Sequence changes in a minibinder against rice coatomer subunit delta-2

The starting design is a 76-residue minibinder that sits against strands and loops of the MHD domain of coatomer subunit delta-2 from Oryza sativa subsp. japonica. Nothing here has been measured, and every structure and outcome is a prediction.

Target sequence: SDPVTVTIEEKLNVTVKRDGGVNNFDVQGTLALQVLNDTDGFIQLQIENQDVPGLSFKTHPNINKDLFNSQQVVGAKDPNRPFPSGQNETPLVKWRIHGMDESSLPLSVNCWPSVSGNETYVNIEYEAAEMFDLHNVVISIPLPALREAPSVRQIDGEWRYDSRNSVLEWSILLIDQSNRSGSMEFVVPPADPSTFFPISIGFSASSTFSDLKVTGIRPLKDGNPPKYSQRARLVTANYQVV

Starting design: MATFKIDISSLSEEKKAELYAYAEENPDPDQIALYIVFDLLEDDEDIESHPVYKQAEELLINSGWGWAAEILELIE

Modelled complex:
């Protein structure tokens, strides 16, 4: 393995209204560092990110804030105190993005329950933004208490009925250019349309909103910069249609 | 074993409740201090002058990069 590993993660919190509009759209990001050997901790990290409105940063108290603010360099206040080595990651930088509009949502889900006769027909559609390839997408729809699984009449993806929690899970392993939209239709006994909300959504992506990345690592001592690896992902923390 | 104390009496009751809820799930002193520095006080305009921030900052500086096992006591 490389002696230095950078982990970048953005957690997505979204609440949208079933009839349109965003109640909450918040992204929280973290840059964490793992260094394997003591000697490889005498480094500084150069970062870059997209100019995203509403983006703000905070740094660990041991980080030189003036250096970060003026040059986007992550370095210790005291250059004689290297970044810690070991098995664990150290969070060095955190950021938030808020105030994003609905057009920036990675996935939009609409649900139309319709009671007719002795049945409720529920149509659900998703539409995914071009910017993201979404992995392990799960759309969870609450159901009334049922004795048997709902009748799924049409679906783009897979489904599972969780009878213990009265939830219908709609799963898509990957949403990419080939399936930016999809639908599902199921039937249950008569139920109030509000029964099918909130809908919970989970997914991950290898793209992030900030596109924050380390572009270089500079040693503070003589020698070549250490090799490093870098991973980035976006993951849902809370994503609901209410 | 050193015990670090953070006087949280200057926090609103809402922020105290938030911090206690976090600490219940995350009892590691360094994690609690990081939460104070990174997350708890996001609404304040001058976070770095806040008494609770300064105490959490002192803990983190003294423990280094967050791997020292210490006992944290939140006091009011």
């Amino acid at each position: 393995s490389d002696p230095v590993t950078v982990t970048i993660e953005e957690k997505l919190n979204v609440t949208v209204k079933r009839d349109g509009g965003v109640n909450n759209f918040d992204v929280q990001g973290t840059l964490a560092l793992q260094v394997l050997n003591d000697t490889d901790g005498f480094i500084q990290l150069q970062i870059e990110n997209q100019d995203v409105p509403g983006l703000s940063f905070k740094t660990h108290p041991n980080i030189n804030k003036d250096l970060f603010n003026s040059q986007q360099v992550v370095g210790a206040k005291d250059p004689n105190r290297p970044f810690p080595s070991g098995q664990n990651e150290t969070p060095l930088v955190k950021w938030r993005i808020h105030g994003m509009d609905e057009s920036s949502l990675p996935l939009s889900v609409n649900c139309w329950p319709s009671v007719s006769g002795n049945e409720t027909y529920v149509n659900i559609e998703y539409e995914a933004a071009e910017m993201f390839d979404l992995h392990n997408v799960v759309i969870s729809i609450p159901l009334p208490a049922l004795r048997e699984a709902p009748s799924v009449r049409q679906i783009d993806g897979e489904w599972r009925y969780d009878s213990r929690n009265s939830v219908l899970e709609w799963s898509i392993l990957l949403i990419d250019q080939s399936n930016r939209s999809g639908s599902m239709e199921f039937v249950v006994p008569p139920a109030d349309p509000s029964t099918f909300f909130p809908i919970s959504i989970g997914f991950s992506a290898s793209s992030t909103f900030s596109d924050l990345k380390v572009t270089g690592i500079r040693p503070l001592k003589d020698g070549n910069p250490p090799k490093y690896s870098q991973r980035a992902r976006l993951v849902t923390a809370n994503y609901q249609v209410v | 074993m050193a015990t670090f104390k953070i006087d949280i009496s200057s926090l609103s009751e809402e922020k105290k409740a938030e911090l206690y809820a976090y600490a219940e799930e995350n009892p590691d002193p360094d994690q609690i201090a990081l939460y104070i520095v990174f997350d708890l006080l996001e609404d304040d305009e001058d976070i770095e002058s806040h008494p609770v921030y300064k105490q959490a900052e002192e803990l983190l500086i003294n423990s280094g990069w967050g791997w020292a096992a210490e006992i944290l006591e939140l006091i009011e």

Two aromatic binder residues make the broadest contacts. Phe38, on helix 2, lies against target Lys58, Thr59, His60 and Lys94, with a backbone hydrogen bond to Lys58. Trp65, in a loop, nestles among target His60, Asn62, Ile63, Ala76, Phe83, Pro84, Thr90 and Leu92 and hydrogen bonds to the backbone of Pro82. Binder Val37, Glu57 and Leu60 gather around target Pro61, while binder Leu34 and Trp67 meet target Pro91 and Pro84, respectively. Salt bridges join binder Asp39 to target Lys94 and binder Glu42 to target Arg96. Every change below is made in the binder, on the running best.

V52A leaves computed binding about the same. Neither valine nor alanine at this helix 4 position holds a contact with the target. The salt bridge to target Arg96 passes from binder Glu42 to Asp43, apparently an even trade. The starting design remains the running best.

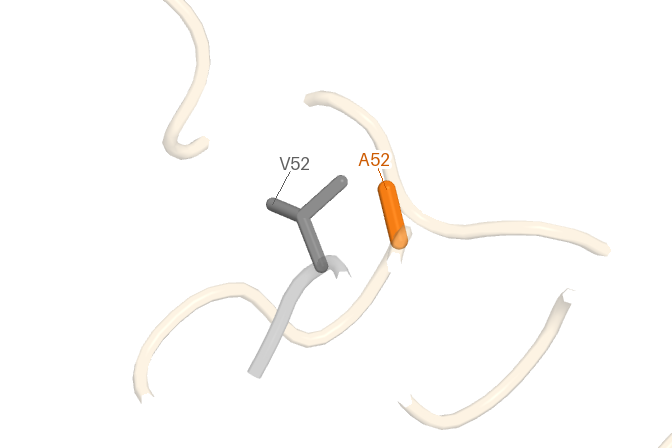
V52A, with the old side chain gray and the new one orange; target residues, blue in close-ups, are too distant to be drawn here. In every panel, a dashed line is a polar contact in that particular model; the text goes by what most predictions agree on, which may be fewer bonds.

With Y20R+F38L+W67P, computed binding probably goes down, and the mutant is not kept. Binder Leu38 still meets target Lys58, Thr59 and Lys94 but lacks phenylalanine's contact with His60 and its backbone hydrogen bond. Binder Pro67 gives up target Pro84, and position 20, on helix 1, stays off the interface. The smaller leucine may fill its site less well, but the three effects cannot be separated.

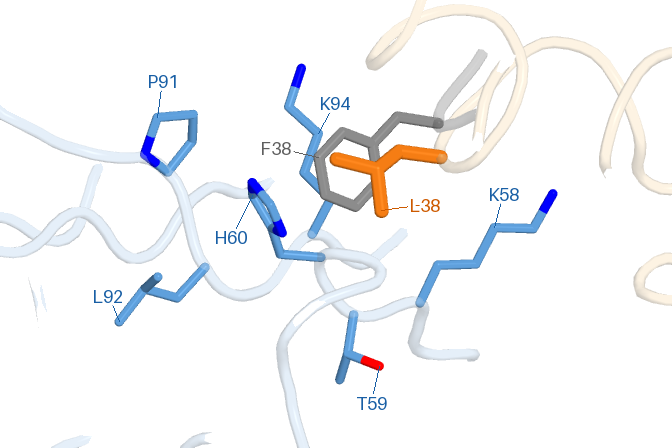
F38L beside target Lys58, Thr59, His60, Pro91, Leu92 and Lys94.

Computed binding holds roughly level with W65Y. The pose shifts, and binder Tyr65 rests only on target Arg81, losing tryptophan's broad packing and its hydrogen bond. The contacts do not explain why this costs so little. The running best keeps Trp65.

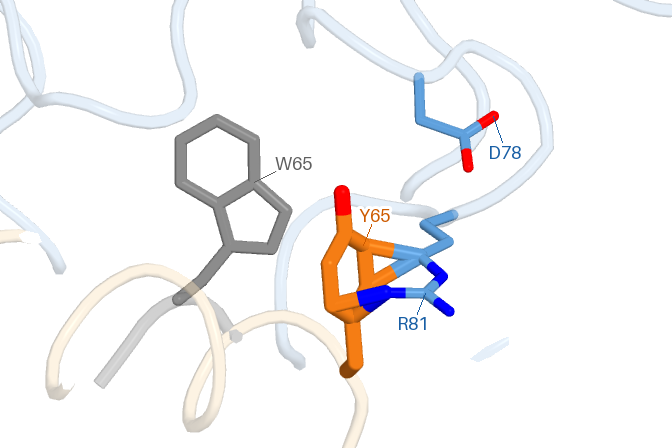
W65Y near target Asp78 and Arg81, with the old binder laid onto the new pose.

L72I makes computed binding go up, and this mutant becomes the running best. Position 72, on binder strand 2, has no lasting contact with the target before or after. Isoleucine branches at its beta carbon and tends to suit strands, so the gain may come through the binder's own fold.

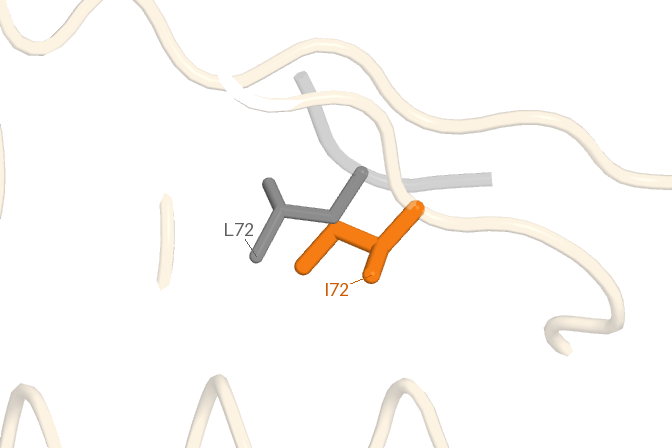
L72I, with no target residue near enough to draw.

For Y20R alone, computed binding goes down. Neither residue at this helix 1 position engages the target, though binder Trp65 loses its contact with target Thr90. Tyrosine may support internal packing that a charged arginine cannot, which could also have affected the earlier mutant carrying Y20R. Binder Tyr20 stays.

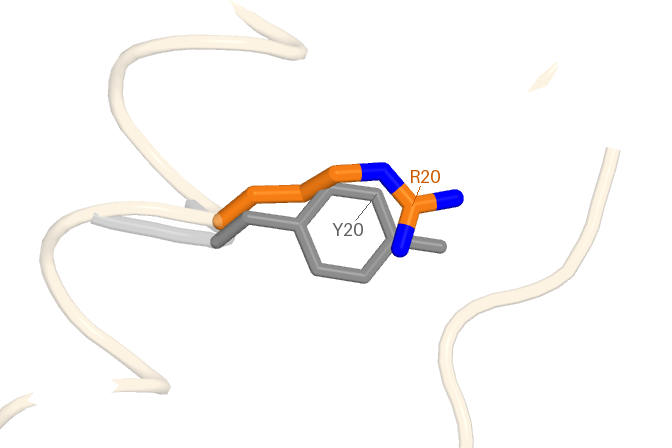
Y20R, with no target residue close enough to show.

T3I+Q31A+E58Q+I71K sends computed binding far down and is dropped. These positions, on binder strand 1, helix 2, helix 4 and strand 2, make no stable target contacts in either form. Elsewhere, binder Ile61 leaves target Pro61 and binder Asp43 pairs with target Arg96. A lysine replacing a hydrophobic strand residue could unsettle the fold, but no single change is isolated.

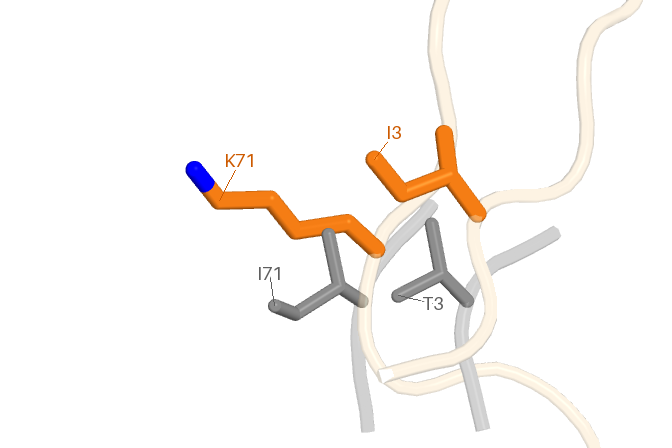
T3I and I71K, with no target residue within drawing range.

T3I+I47E+K54R leaves computed binding essentially unchanged. On binder helix 3, Ile47 only grazes target Lys58, whereas Glu47 forms a salt bridge with it. The other two positions stay clear of the target, and binder Trp65 loses target Thr90. An exposed ion pair competes with water, which may be why the new bridge brings no net gain. The changes are not carried forward.

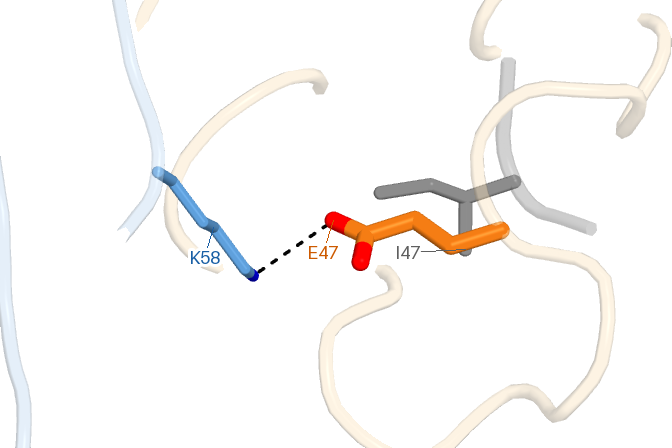
I47E beside target Lys58.

With E24A, computed binding stays about where it is. This helix 1 position holds no target contact as glutamate or alanine, so its charge appears dispensable. The running best is unchanged.

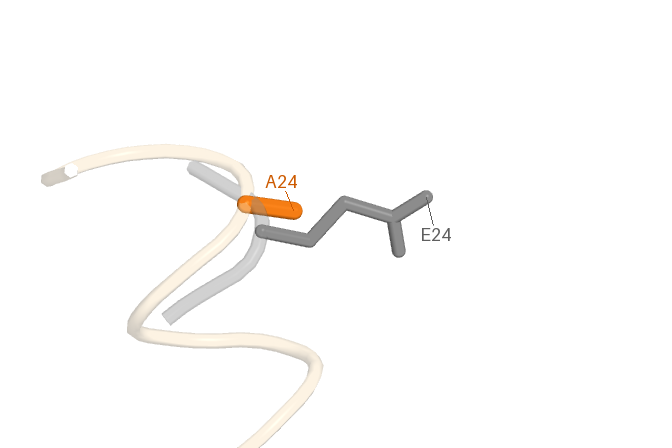
E24A, with no target residue near enough to appear.

Computed binding goes up with D30N+Q31A+L40V+E42D, and all four changes join L72I in the running best. Binder positions 30 and 31, on helix 2, and 40, in a loop, remain off the interface. The shorter Asp42 gives up glutamate's packing and salt bridge with target Arg96, so that pairing seems optional. Target Thr90 loses binder Trp65 but gains a hydrogen bond from binder Trp67. That bond may help, though the credit belongs to the set.

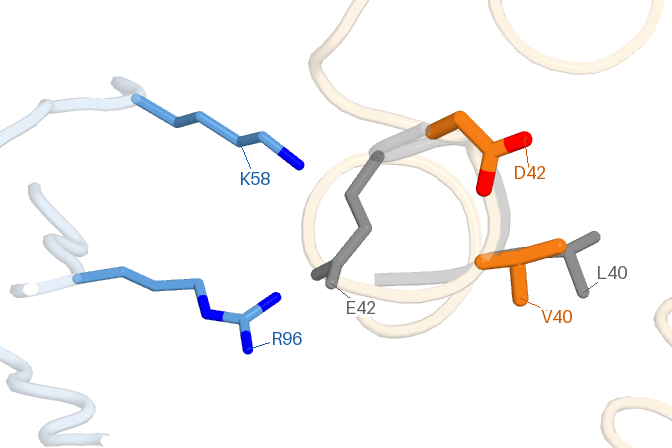
E42D and L40V with target Lys58 and Arg96.

E70D brings computed binding down and is not kept. The loop residue has no persistent target contact either way. Binder Trp65 loses target Ile63 and Ala76, and binder Ile61 loses target Asn62, while binder Leu34, Phe38 and Asp43 gain contacts. The shorter acid may reshape the loop that presents binder Trp65.

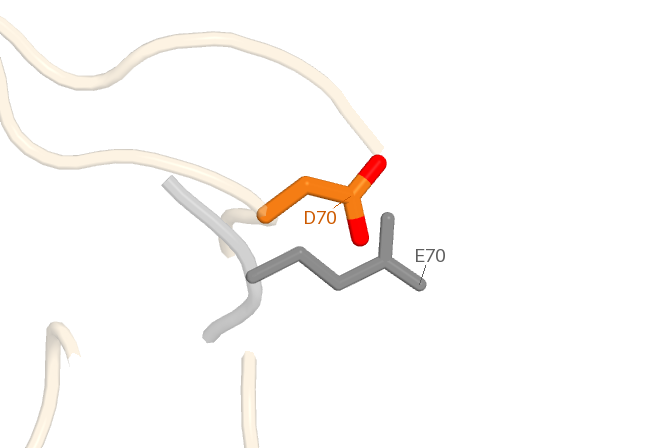
E70D, with no target residue close enough to draw.

N62D makes no appreciable difference to computed binding. The new aspartate on binder helix 4 just brushes target Arg81, where asparagine had no contact, and binder Leu60 picks up target His60. The opposite charges suit each other but form no salt bridge. The binder keeps its asparagine.

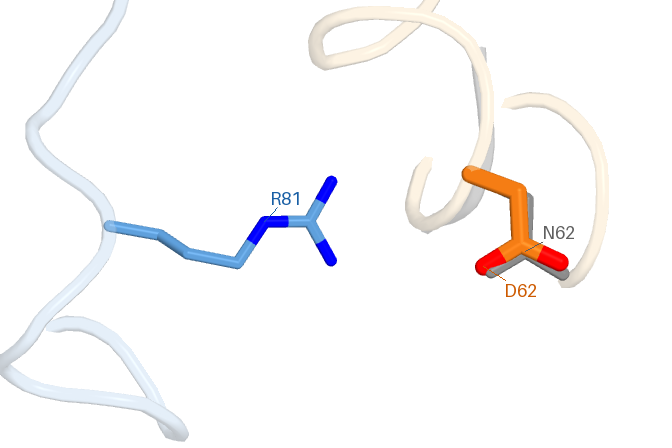
N62D near target Arg81.

With P27G+I47L+W67E+I72L, computed binding goes down sharply. Binder Trp67 had packed against target Pro84 and Asn88 and hydrogen bonded to Thr90, and glutamate does none of this. Binder Leu47 still meets target Lys58, and binder positions 27 and 72 remain out of contact. Binder Leu34 and Val37 lose target Pro91 and Pro61, although other contacts form. Lost packing, a more flexible loop at the glycine and the reversal of L72I could all contribute. The mutant is dropped.

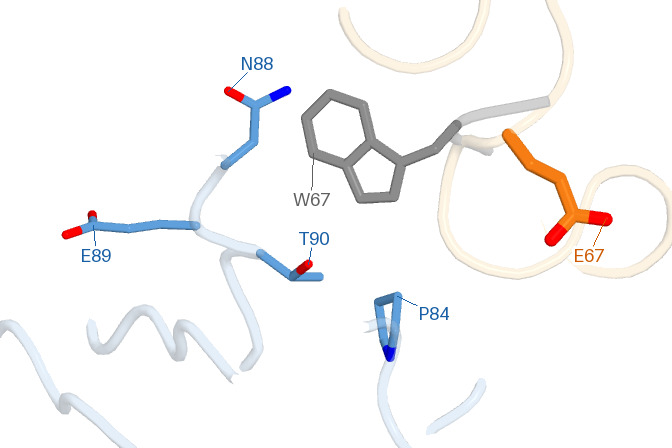
W67E with target Pro84, Asn88, Glu89 and Thr90.

Y22F+I47E+E58Q takes computed binding down, so the running best stands. Binder Glu47 forms a salt bridge with target Lys58, and binder Asp42 pairs with target Lys58 and Arg96. The changes on helices 1 and 4 make no direct contact. Meanwhile, binder Ile61 comes away from target Pro61 and Asn62, and binder Glu48 stops packing against target Lys65. The added ion pairs apparently fail to offset losses there or within the binder.

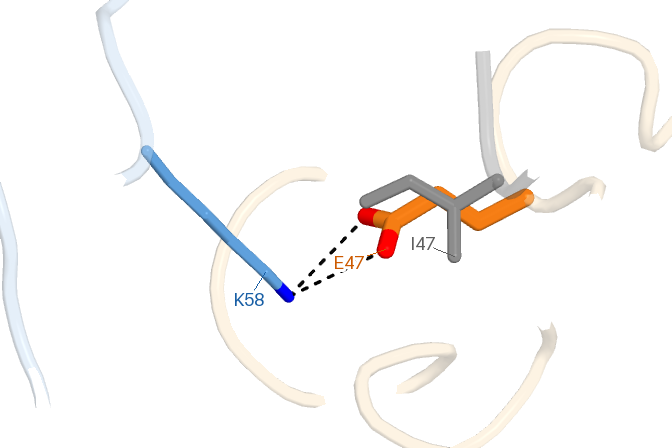
I47E and target Lys58.

For Y22F+L41P+E45D+I47F, computed binding goes far down, and the mutant is set aside. It cannot be placed reliably on the target, so there are no new contacts to read. Beforehand, binder Ile47 lay against target Lys58 and binder Leu41 grazed it, while the other two positions made no contact. Proline could distort the loop, or phenylalanine crowd helix 3, but both ideas are conjecture.

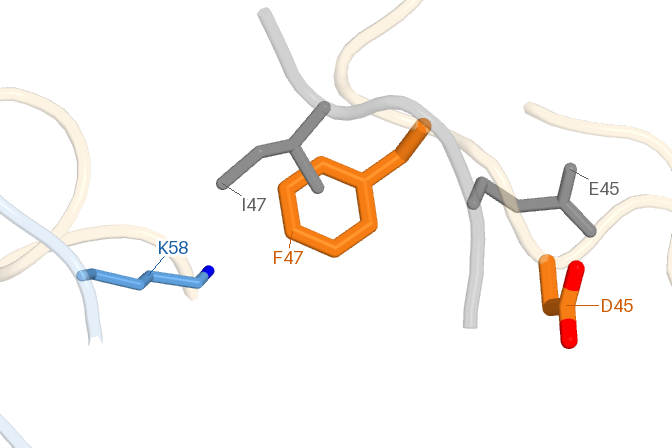
I47F and E45D with target Lys58.

Computed binding goes down with E48D+Y53L+L60Y+W65N, which is not carried forward. The pose shifts, and binder Asn65 only skims target Arg81 in place of tryptophan's extensive packing. Binder Asp48 loses glutamate's salt bridge to target Lys65, and binder Leu53 loses light contacts with target Pro61 and Lys65. Binder Tyr60 spans target His60 and Pro61, and new polar contacts appear elsewhere. Since tyrosine was tolerated at binder position 65, losing the aromatic ring may matter, but so may the accompanying changes.

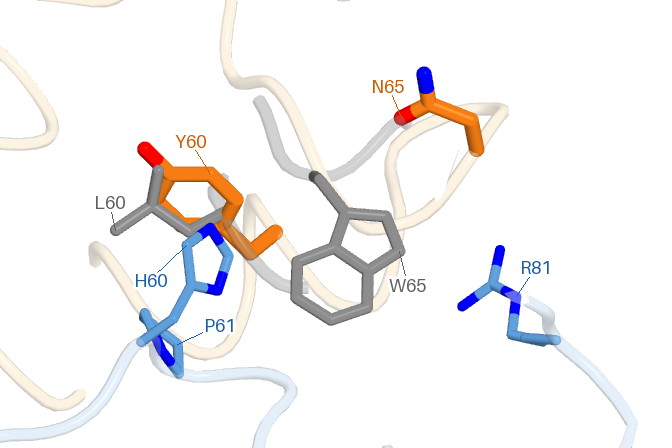
W65N and L60Y with target His60, Pro61 and Arg81, the old binder laid onto the new pose.

I47E by itself leaves computed binding about level. Binder Glu47 keeps the packing against target Lys58 and adds a salt bridge, while binder Asp42 pairs with target Lys58 and Arg96. In exchange, binder Glu48 loses target Lys65 and binder Ile61 loses target Asn62. The trade seems even, which points to Y22F, E58Q or the combination for the drop with Y22F+I47E+E58Q. The running best keeps Ile47.

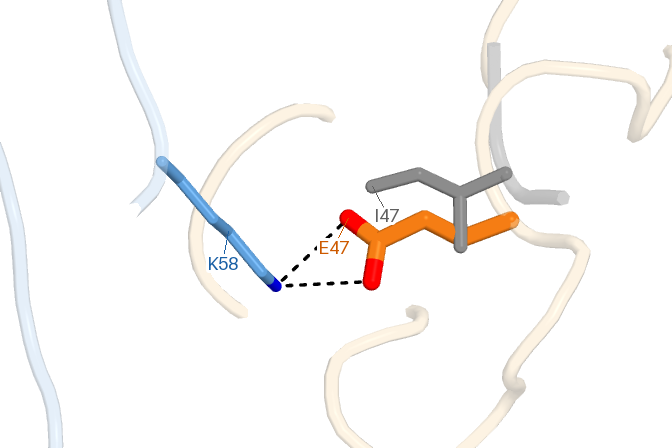
I47E next to target Lys58.

With A33L+I47E+K54R, computed binding goes down, and none of the changes is kept. Binder Glu47 now scarcely reaches target Lys58, and the other two positions stay off the target. Binder Phe38 loses its backbone hydrogen bond to target Lys58 and binder Glu48 loses target Lys65, despite new contacts from binder Phe38 and Leu60. Because I47E and K54R were tolerated together earlier, the bulkier leucine on helix 2 is the likeliest cause, though it is not tested alone.

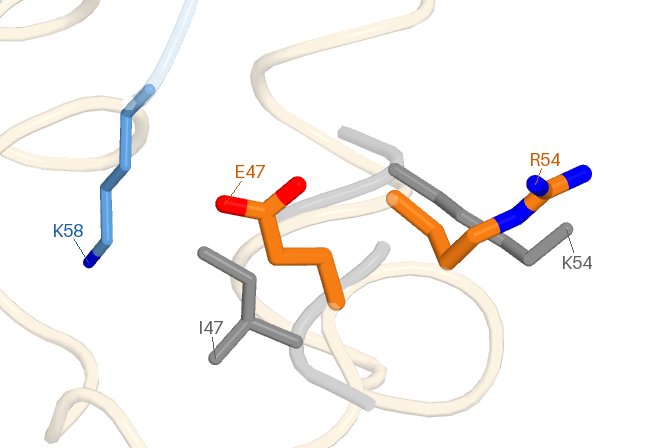
I47E and K54R with target Lys58.

With F38W+K54R+W67P, computed binding goes up, giving a new running best. Binder Trp38 retains phenylalanine's contacts, extends to target Pro91, Leu92 and Val93, and hydrogen bonds to the backbone of target Thr59. Binder Pro67 gives up target Pro84, Asn88 and Thr90, and binder Arg54 makes no contact. Binder Leu60 and Gly64 gain backbone hydrogen bonds to target Asn62. The larger indole, with its hydrogen bond donor, plausibly drives the gain, consistent with the probable drop in the mutant carrying leucine there. No mutant isolates it, however.

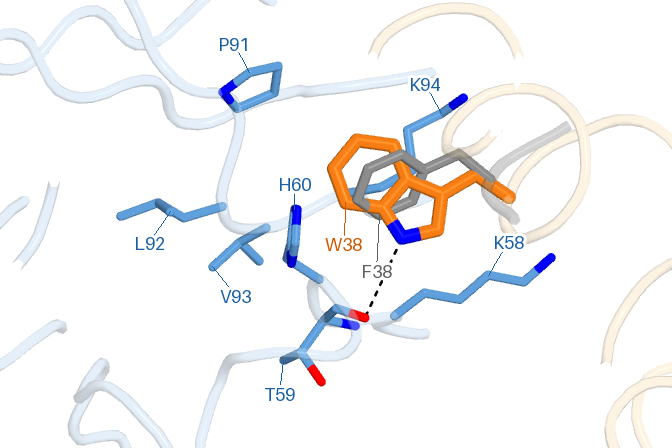
F38W among target Lys58, Thr59, His60, Pro91, Leu92, Val93 and Lys94.

This mutant is the best overall, with computed binding far above the start and a confidently predicted interface. It carries D30N+Q31A+F38W+L40V+E42D+K54R+W67P+L72I.

Final design: MATFKIDISSLSEEKKAELYAYAEENPDPNAIALYIVWDVLDDDEDIESHPVYRQAEELLINSGWGPAAEIIELIE

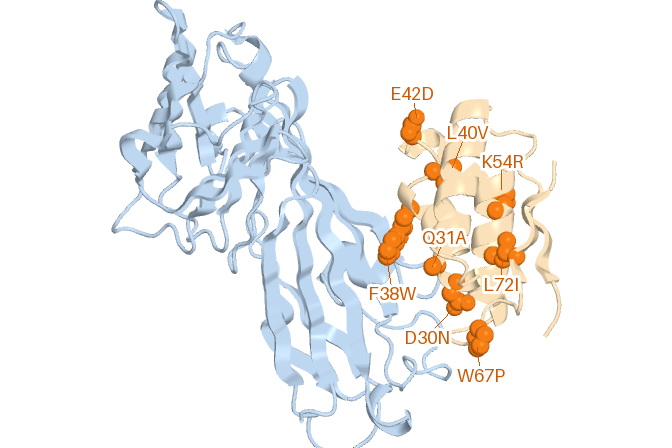
The final complex, with the target pale blue, the binder pale orange and side chains that differ from the start as orange spheres.

For this target, the predictions favor a large aromatic at binder position 38, best of all tryptophan among those tried, spanning target Lys58 to His60 and Pro91 to Lys94 and bonding to the backbone. Tryptophan at binder position 65 gives a second broad contact around target Ile63, Phe83 and Leu92, although tyrosine does about as well in a shifted pose. Hydrophobic binder residues Leu34, Val37, Leu60 and Ile61, helped by Glu57, cover target His60, Pro61 and Pro91, and binder Leu60 and Gly64 make backbone hydrogen bonds to target Asn62. Acids at binder positions 39 and 48 pair with target Lys94 and Lys65.

Extra salt bridges to target Lys58 or Arg96 bring no evident predicted gain, and binder Trp67 can give way to proline in the final combination. Away from the interface, the predictions favor isoleucine at binder position 72 and argue against Y20R and E70D. Less certainly, because these changes came in groups, they argue against small side chains at binder positions 38 and 65, extra bulk at 33, proline at 41, and charge at 67 or 71.